User: What is the target?

Expert: It is the ribonuclease VapC from an unclassified Chloroflexota bacterium, and the binder is a nanobody.

User: Here is the target sequence: MSRVFVDTSALLALLDRADPRHEPARAAFETLADSELMTHGYVVAETIAVTRRRLGVEGVITLLDDILPVIDVAPVEPAMHVKAQALYRESLSSGTSFVDRVSLAVIERDGITSALALDPDLAGPGLTLLPPP

And the starting nanobody: QVQLVESGGGLVQAGGSLRLSCVVSGSISGPPNNGWYRQAPGKQRELVAAISSIDSTYYVDSVKGRFTISKDNAKKTVYLQMNSLKPEDTADYFCNLRAILYRDLDVWGQGTQVTVSS

Structure prediction before any mutation:
Amino acid sequence: MSRVFVDTSALLALLDRADPRHEPARAAFETLADSELMTHGYVVAETIAVTRRRLGVEGVITLLDDILPVIDVAPVEPAMHVKAQALYRESLSSGTSFVDRVSLAVIERDGITSALALDPDLAGPGLTLLPPP
Amino acid sequence: QVQLVESGGGLVQAGGSLRLSCVVSGSISGPPNNGWYRQAPGKQRELVAAISSIDSTYYVDSVKGRFTISKDNAKKTVYLQMNSLKPEDTADYFCNLRAILYRDLDVWGQGTQVTVSS
Repeated sequence: MSRVFVDTSALLALLDRADPRHEPARAAFETLADSELMTHGYVVAETIAVTRRRLGVEGVITLLDDILPVIDVAPVEPAMHVKAQALYRESLSSGTSFVDRVSLAVIERDGITSALALDPDLAGPGLTLLPPP
Repeated sequence: QVQLVESGGGLVQAGGSLRLSCVVSGSISGPPNNGWYRQAPGKQRELVAAISSIDSTYYVDSVKGRFTISKDNAKKTVYLQMNSLKPEDTADYFCNLRAILYRDLDVWGQGTQVTVSS
């Protein structure tokens, strides 16, 4: 079973045709059309907020009605939140966002080895980023 | 190649009705998002109504209860029924068809003018 984590950065690039990374993101999603895509609720919340501000209602309709239905959205459980918050507090100088700390925890928990992400903050041993940098 | 042709615009008295049509030619796999936009002179284009790939609808507040978006898949046509028209509805109206996931499609028609006289 090939599960792929989907990050905010990949969703934003897919949604915005004017983003110079749009075509690499679109191609990566197309390559993974038969894969099991998953994310978590904090990515969804972040993506909705940024999409609403940058692309307006039309972008949010695309996200909610076309894109999110093909992605499995896991809840962020209280223990996961607390763990991610502690890691974030310990690493404030790194620039890694809180949402990314939650993402890394989900990736570890679920043994995920591939991610749709354009932000290098998710890069690390054992995780392949798509599209490739 | 997918193309969109709008029709049904024209001059109408305030309080009147018009039905805009958007005929889709060409092939597309899977359902798209369809939208009607409008642009008045000197203003930015705004989304007026949408019907999504899952048949959910959206309307901007200024047209809720007056405008209805619908589609006829057999005729490959998207409609905008505009009732209780007001002078501020005067604009060029554009049909849009969008299918981004897997298909990377974003197509616009040439527009149809709606003029509402007081």

Where is the site?

Expert: It is mostly helical. One stretch includes target L14, H22, R26, F29 and E30, with loop residues R17 and A33 nearby. Another runs from V57 to V70 and includes the acidic E58, D65 and D66. Numbering is sequential along each chain, with no antibody scheme. All structures and binding effects here are predictions from modelled interfaces, not measurements.

User: Binder Y58 rests on target V57 and I61, Y102 on E30 and A33, and D106 forms a salt bridge with R17. What does Y58→N/Y102→N/D106→W do to the strength of the complex?

Expert: It is predicted to weaken it greatly, and no reliable pose emerges. Losing the aromatic rings and the charge pair could each contribute. The starting design remains the parent sequence.

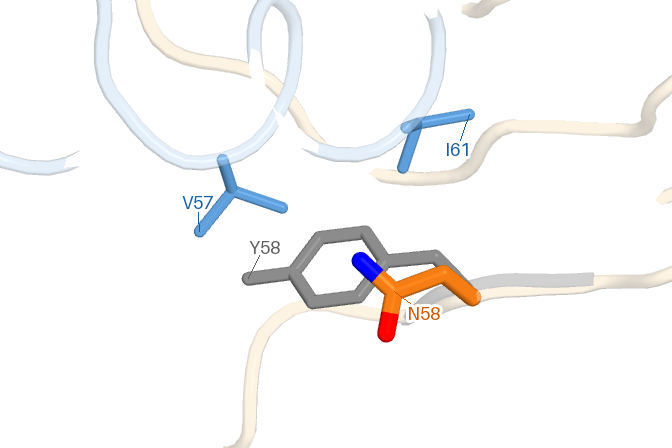
Y58→N laid onto the parent's pose near target V57 and I61, with the old side chain gray, the new one orange and target residues blue. Each close-up shows one of several predicted models, with close polar atoms joined by dashes; the text follows the consensus of the predictions, so the two can differ.

User: Binder I100 touches target L14. Would I100→M/Y102→T/D106→Q tighten or loosen the grip on the target?

Expert: Loosen it sharply, the prediction says, again without a trustworthy pose. Methionine stays hydrophobic, but the ring at 102 and the charge at 106 disappear with it, so the cause is unresolved.

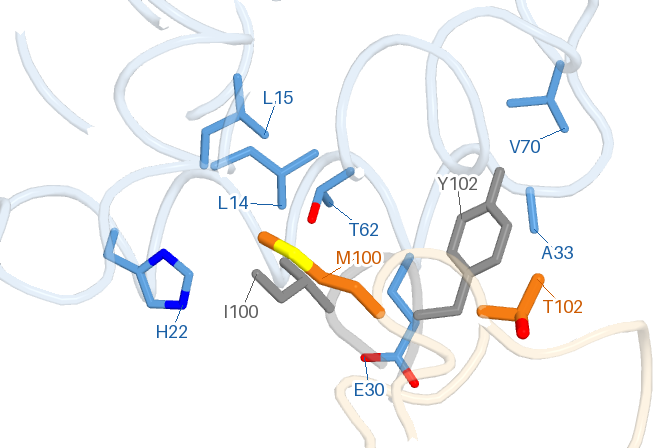
I100→M and Y102→T near target L14, E30 and A33.

User: Is Y58→V alone, at the contact with target V57 and I61, worse at binding than the parent sequence?

Expert: Yes, it is predicted to be far worse, with no dependable placement. Being hydrophobic is evidently not enough here, and valine probably lacks the reach of the ring.

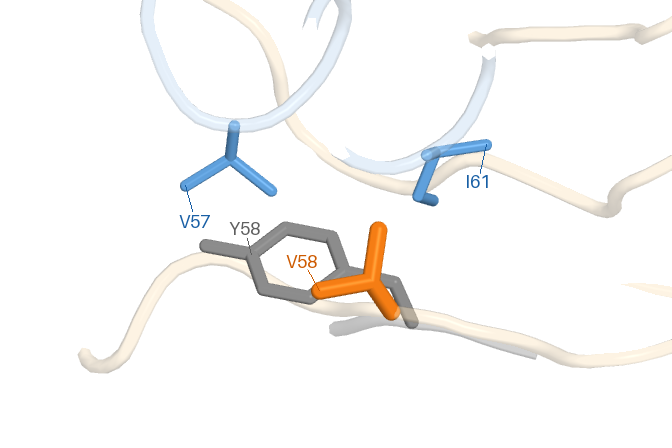
Y58→V beside target V57 and I61.

User: Binder S56 only grazes target D65. How does S56→V/Y102→S/D106→S affect the strength of the complex?

Expert: The predicted complex is much weaker and its pose uncertain. The short serines may be unable to replace the packing on target E30 and A33 or the salt bridge to R17, though neither is tested alone.

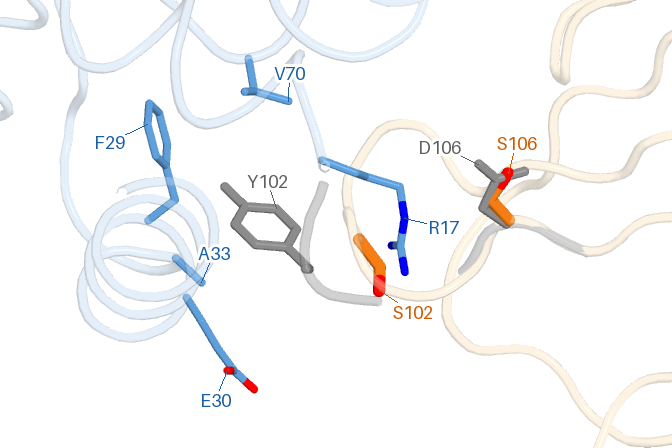
Y102→S and D106→S laid onto the parent's pose near target R17, E30 and A33.

User: Binder N33 hydrogen-bonds to target D66, S56 skims D65, and R103 has no steady partner. Would N33→F/S56→K/R103→S tighten or loosen the grip?

Expert: It is expected to tighten it, and this mutant becomes the parent sequence. F33 lies against target E58 and I61, K56 still only skims D65, and S103 has no lasting contact. Binder L47 leaves target E58, and D106 loses its salt bridge to R17. The new packing may outweigh those losses, but no single mutation can be credited.

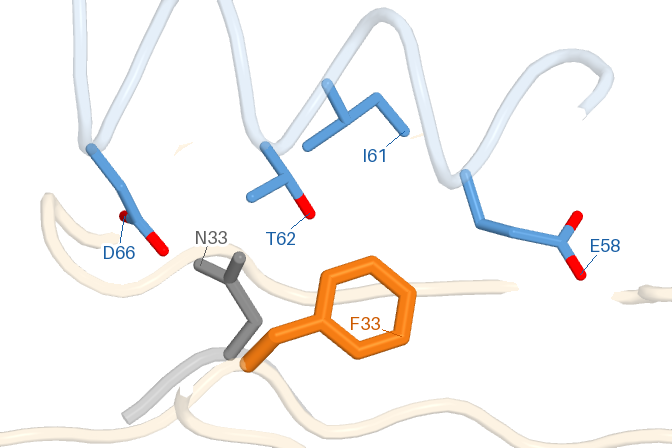
N33→F among target E58, I61 and D66.

User: Binder F33 now sits on target E58 and I61, while S53 hydrogen-bonds to D66. Is F33→L/S53→H a worse binder than the parent sequence?

Expert: Yes, its predicted binding is worse, and the pose changes. L33 meets target P69, while H53 bonds to the backbone of S35 and rests on V70. Giving up the earlier contacts may let the nanobody shift to a poorer fit.

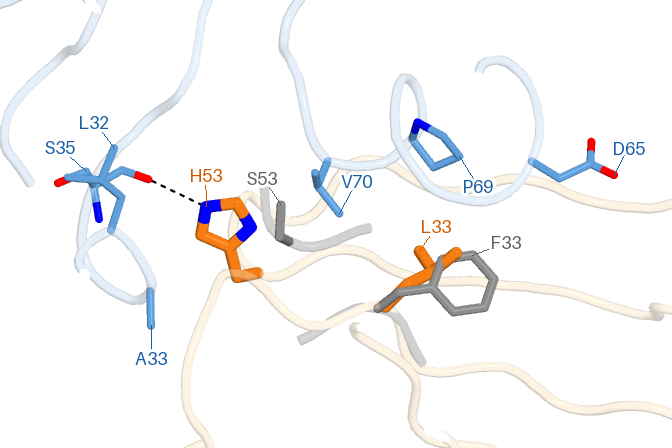
F33→L/S53→H with the old binder laid onto the new pose, near target S35, P69 and V70.

User: In this parent sequence, Y102 just brushes target V70 and S103 has no partner. What does Y102→D/S103→Y do to the complex?

Expert: It weakens it greatly in the prediction. D102 makes no steady contact, and Y103 hardly reaches target R26. Binder L101 moves from target F29 to L14, which I100 leaves, and D104 gains a backbone bond to R17. This suggests that CDR3 rearranges at the expense of its hydrophobic fit.

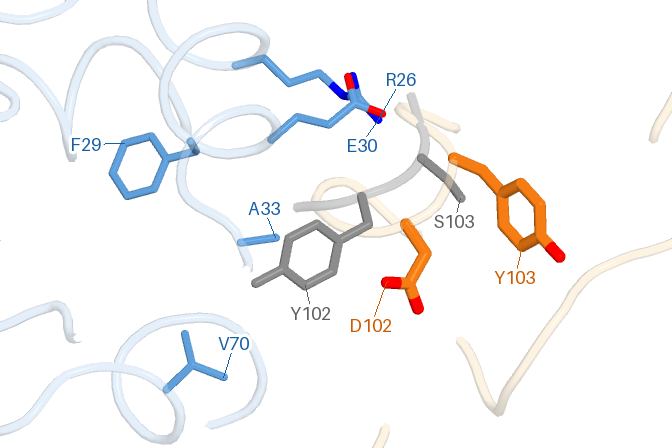
Y102→D/S103→Y near target R26, E30 and V70.

User: Binder G35 has no stable contact, and F33 covers target E58 and I61. Would F33→S/G35→M tighten or loosen the grip?

Expert: Tighten it, by prediction, so this becomes the parent sequence. S33 hydrogen-bonds to target D66 through both side chain and backbone, and M35 lies against E58. Binder P31 gains target D66, L47 regains E58 and S53 bonds to the D65 backbone, although Y58 leaves V57. The pair plausibly divides the work, with methionine taking over the packing while serine satisfies an acid.

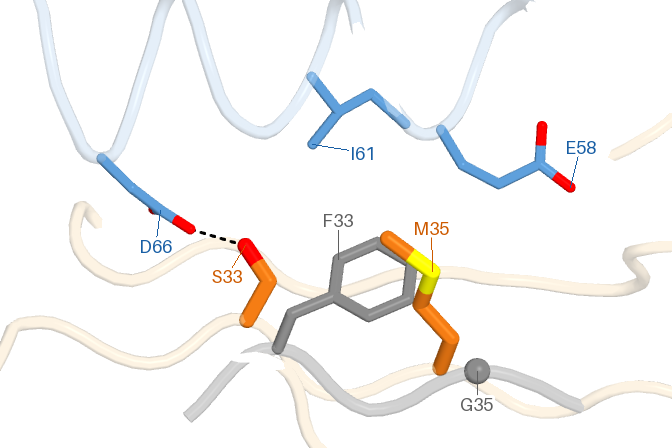
F33→S/G35→M near target E58, I61 and D66.

User: Binder I100 now contacts target L14 and T62. Does I100→F bind worse than the parent sequence?

Expert: Yes, it is modelled as worse. F100 keeps T62 but trades L14 for L15 and R17, and the backbones of binder A99 and L105 bond to R17. Meanwhile, binder P31 and the S53 backbone lose target D66, and L101 loses I67. The ring may be too bulky to fit without displacing its neighbors.

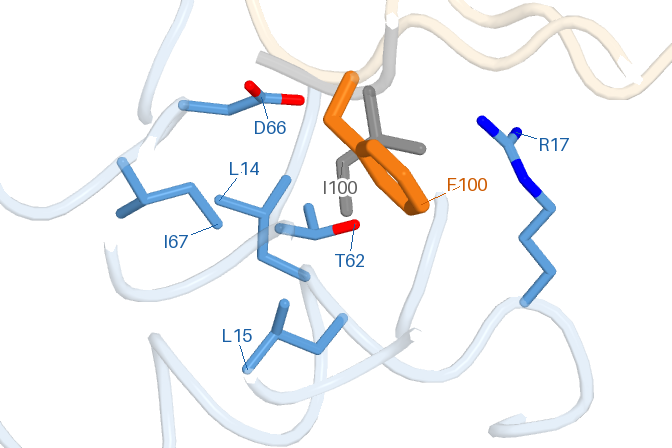
I100→F among target L14, L15, R17 and T62.

User: Binder S33 bonds to target D66, and I54 rests on D65. D104 pairs with R17, bonds to H22 and touches R26, close to the like-charged E23. What does S33→D/I54→G/D104→R do to the strength of the complex?

Expert: A large predicted weakening follows, with no credible pose. Charge repulsion is a reasonable guess, since D33 would face target D66 and R104 would face R17 and R26. Glycine also removes the side chain covering D65.

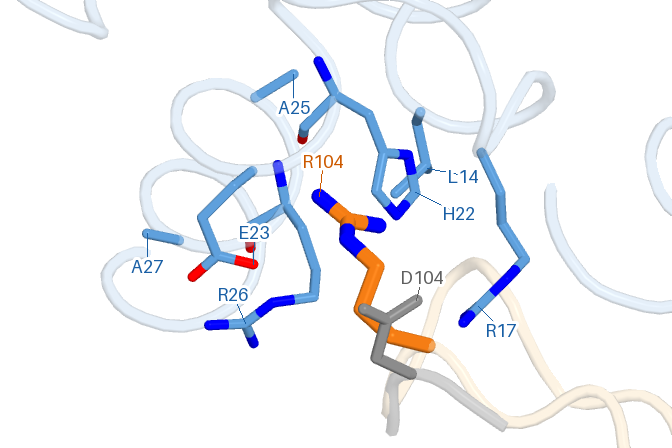
D104→R laid onto the parent's pose near target R17, H22, E23 and R26.

User: Binder L101 nestles against target F29, I67 and V70, and Y102 touches A33. Would L101→I/Y102→Q tighten or loosen the grip?

Expert: The modelled grip loosens. I101 keeps F29 and adds L14, E30 and a backbone bond to R26, but leaves I67 and V70. Q102 only grazes R26 and E30. Binder Y58 regains target V57 but loses its bond to D65, and P31 leaves D66. Leucine's shape may suit this hydrophobic patch better, though the glutamine could also be responsible.

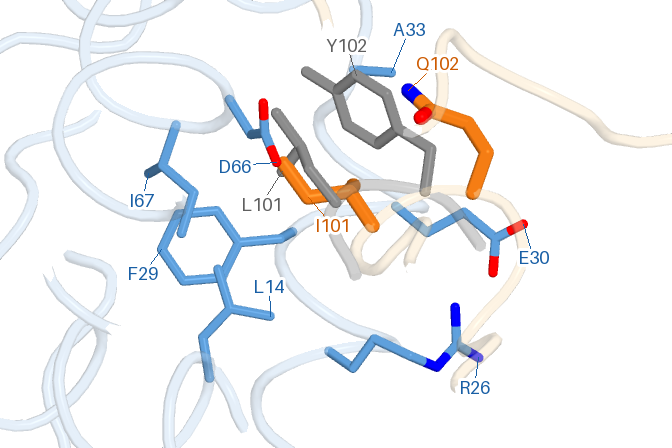
L101→I/Y102→Q near target L14, R26, F29 and I67.

User: Binder P32 makes only glancing contact with target D66. Is P32→Y worse than the parent sequence?

Expert: No, predicted binding is about equal, and the parent sequence stays. Y32 is just as marginal at D66, so the ring seems to find little to hold. Binder D104 loses its backbone bond to target R17 without an evident cost.

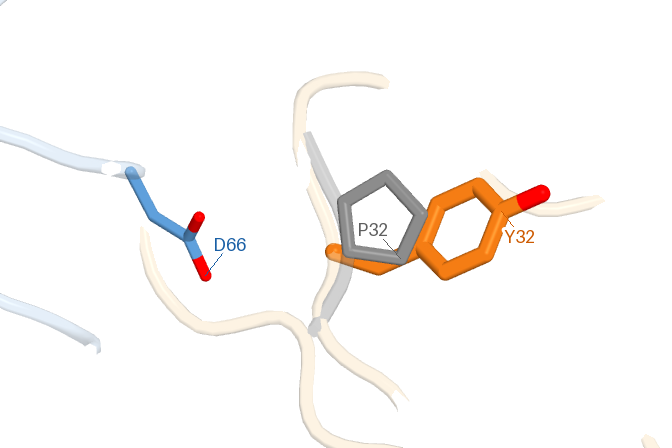
P32→Y beside target D66.

User: With binder Y102 on target A33, what does Y102→W alone do to the complex?

Expert: It is predicted to weaken it. W102 keeps A33 and adds V70, but binder L101 loses target I67, P31 loses D66 and L47 loses E58. The larger ring may gain its contact by unsettling the rest of the interface.

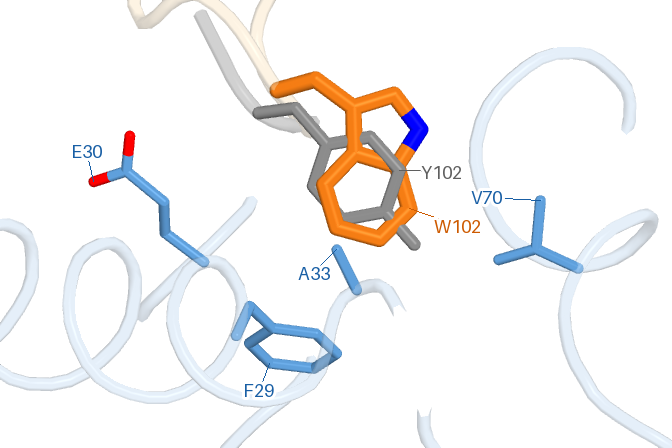
Y102→W near target F29, A33 and V70.

User: Binder Y58 leans on target I61 and hydrogen-bonds to D65, while Y102 meets A33. Would Y58→F/Y102→V tighten or loosen the grip?

Expert: Loosen it, according to the prediction. F58 packs against V57 and I61 but has no hydroxyl for D65, and V102 scarcely reaches R26. Binder L47 shifts from target E58 to V57, while P31 and the S53 backbone lose D66. The missing hydroxyl and the smaller residue at 102 may both matter.

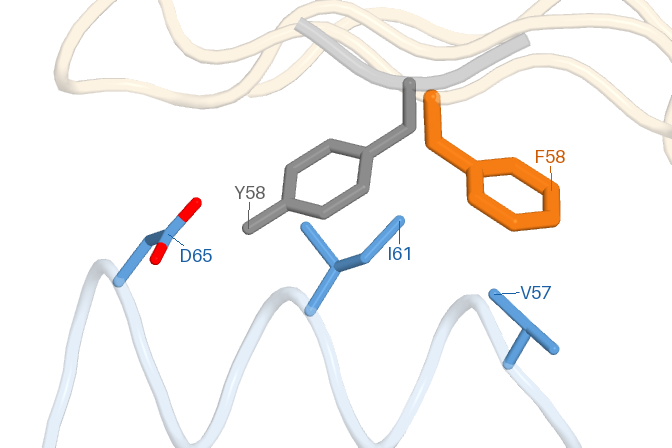
Y58→F near target V57, I61 and D65.

User: Binder S33 bonds to target D66, R98 lies along E58, and L101 contacts F29, I67 and V70. Is S33→V/R98→L/L101→Y worse than the parent sequence?

Expert: Yes, far worse in predicted binding, and the pose is unreliable. It removes a hydroxyl and a positive charge beside target acids, and tyrosine may crowd the leucine's patch. These effects cannot be separated.

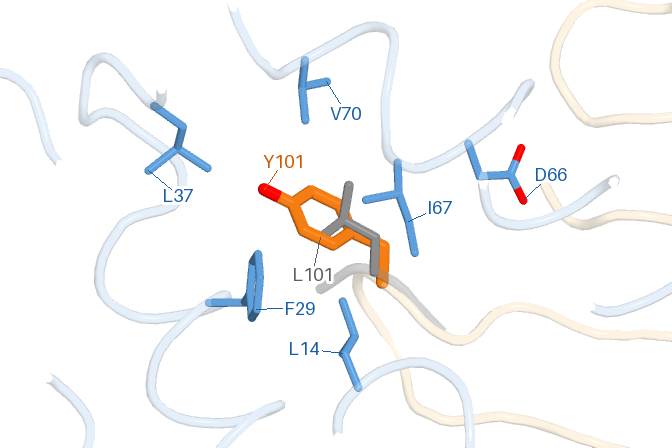
L101→Y among target F29, I67 and V70.

User: Binder S52 bonds to target D65, S53 bonds to D66 and the D65 backbone, and D106 touches R17. How does S52→T/S53→Q/D106→E change the strength of the complex?

Expert: The predicted complex is far weaker. T52 preserves the D65 contacts, and Q53 still bonds to D66 but loses the D65 backbone. E106 hardly touches R17. Binder P31 leaves target D66, and D104 loses its backbone bond to R17. Larger side chains may fit poorly here, but these modest shifts do not fully explain so large a drop.

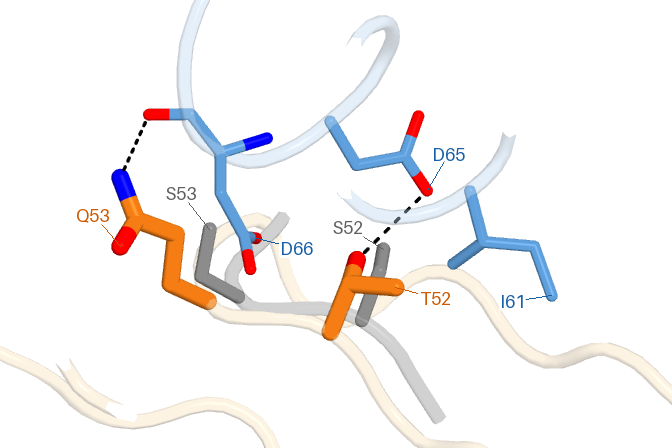
S52→T/S53→Q near target D65 and D66.

User: Binder S53 holds target D65 and D66, I100 touches L14 and T62, and Y102 touches A33. Would S53→T/I100→V/Y102→W tighten or loosen the grip?

Expert: It is expected to loosen it. T53 still bonds to both acids, V100 swaps L14 for I67, and W102 rests on E30 and A33. Binder Y58 adds packing on target D65, but P31 leaves D66 and the D104 backbone releases R17. Y102→W alone is already predicted to hurt, so the other mutations need not be at fault.

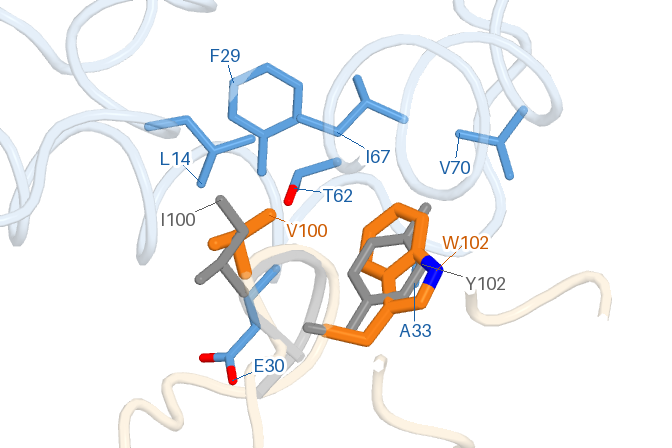
I100→V and Y102→W near target L14, E30, A33, T62 and I67.

User: Binder D104 has a salt bridge and a backbone bond to target R17, bonds to H22, and touches R26 near E23. Is D104→G worse than the parent sequence?

Expert: No, it is predicted to bind better and becomes the parent sequence. G104 keeps only the backbone bond to R17. Binder I100 now also reaches target R17, while Y102 gains F29 and a backbone bond to R26. Removing the acid near E23, or making the loop more flexible, may let CDR3 settle well enough to outweigh the lost salt bridge.

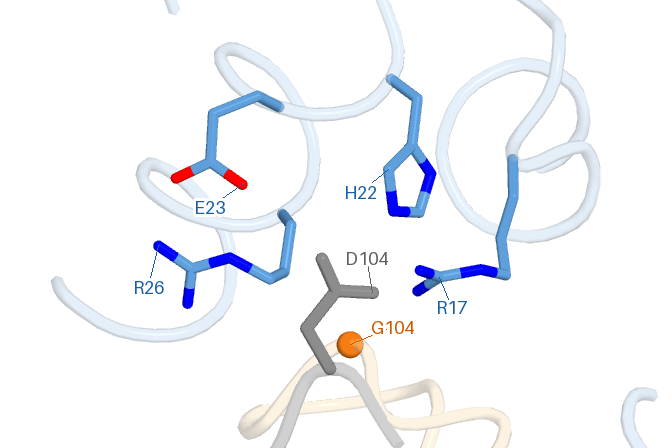
D104→G near target R17, H22, E23 and R26.

User: Which design is best overall?

Expert: That last mutant, which carries N33→S/G35→M/S56→K/R103→S/D104→G relative to the start. Its predicted binding is far better, and its modelled interface is confident.

Its sequence is: QVQLVESGGGLVQAGGSLRLSCVVSGSISGPPSNMWYRQAPGKQRELVAAISSIDKTYYVDSVKGRFTISKDNAKKTVYLQMNSLKPEDTADYFCNLRAILYSGLDVWGQGTQVTVSS

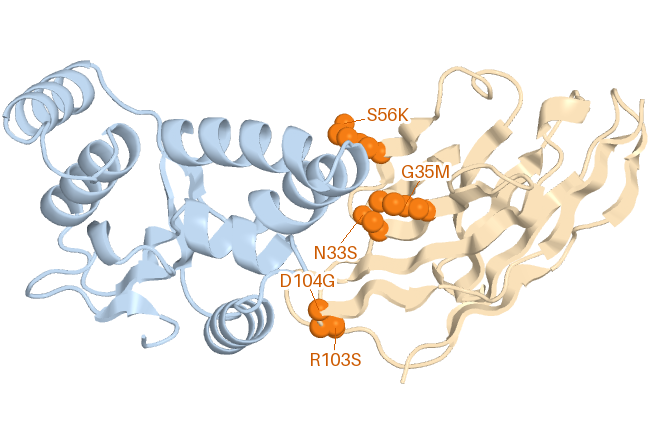
The final complex, with the target pale blue, the binder pale orange and side chains that differ from the start as orange spheres.

User: What does this target want from a binder?

Expert: The predictions favor small hydrogen-bonding side chains at binder 33, 52 and 53, facing target D65 and D66, with P31 and I54 packing alongside. At 58 they favor tyrosine, which both covers target I61 and bonds to D65. Target E58 is met by the long side chains of binder M35 and R98 and a hydrogen bond from framework Y37.

In CDR3, they favor medium-sized aliphatic residues, with I100 against target L14, R17 and T62, and L101 against F29, I67 and V70. Binder Y102 spans target F29, E30 and A33. Glycine at 104 holds target R17 through its backbone alone, with binder D106 packed beside that arginine.

Single mutations argue against valine at 58, phenylalanine at 100 and tryptophan at 102. Combined ones suggest, less firmly, avoiding small residues at 102, bulk at 53 and like charges facing target D66 or R17.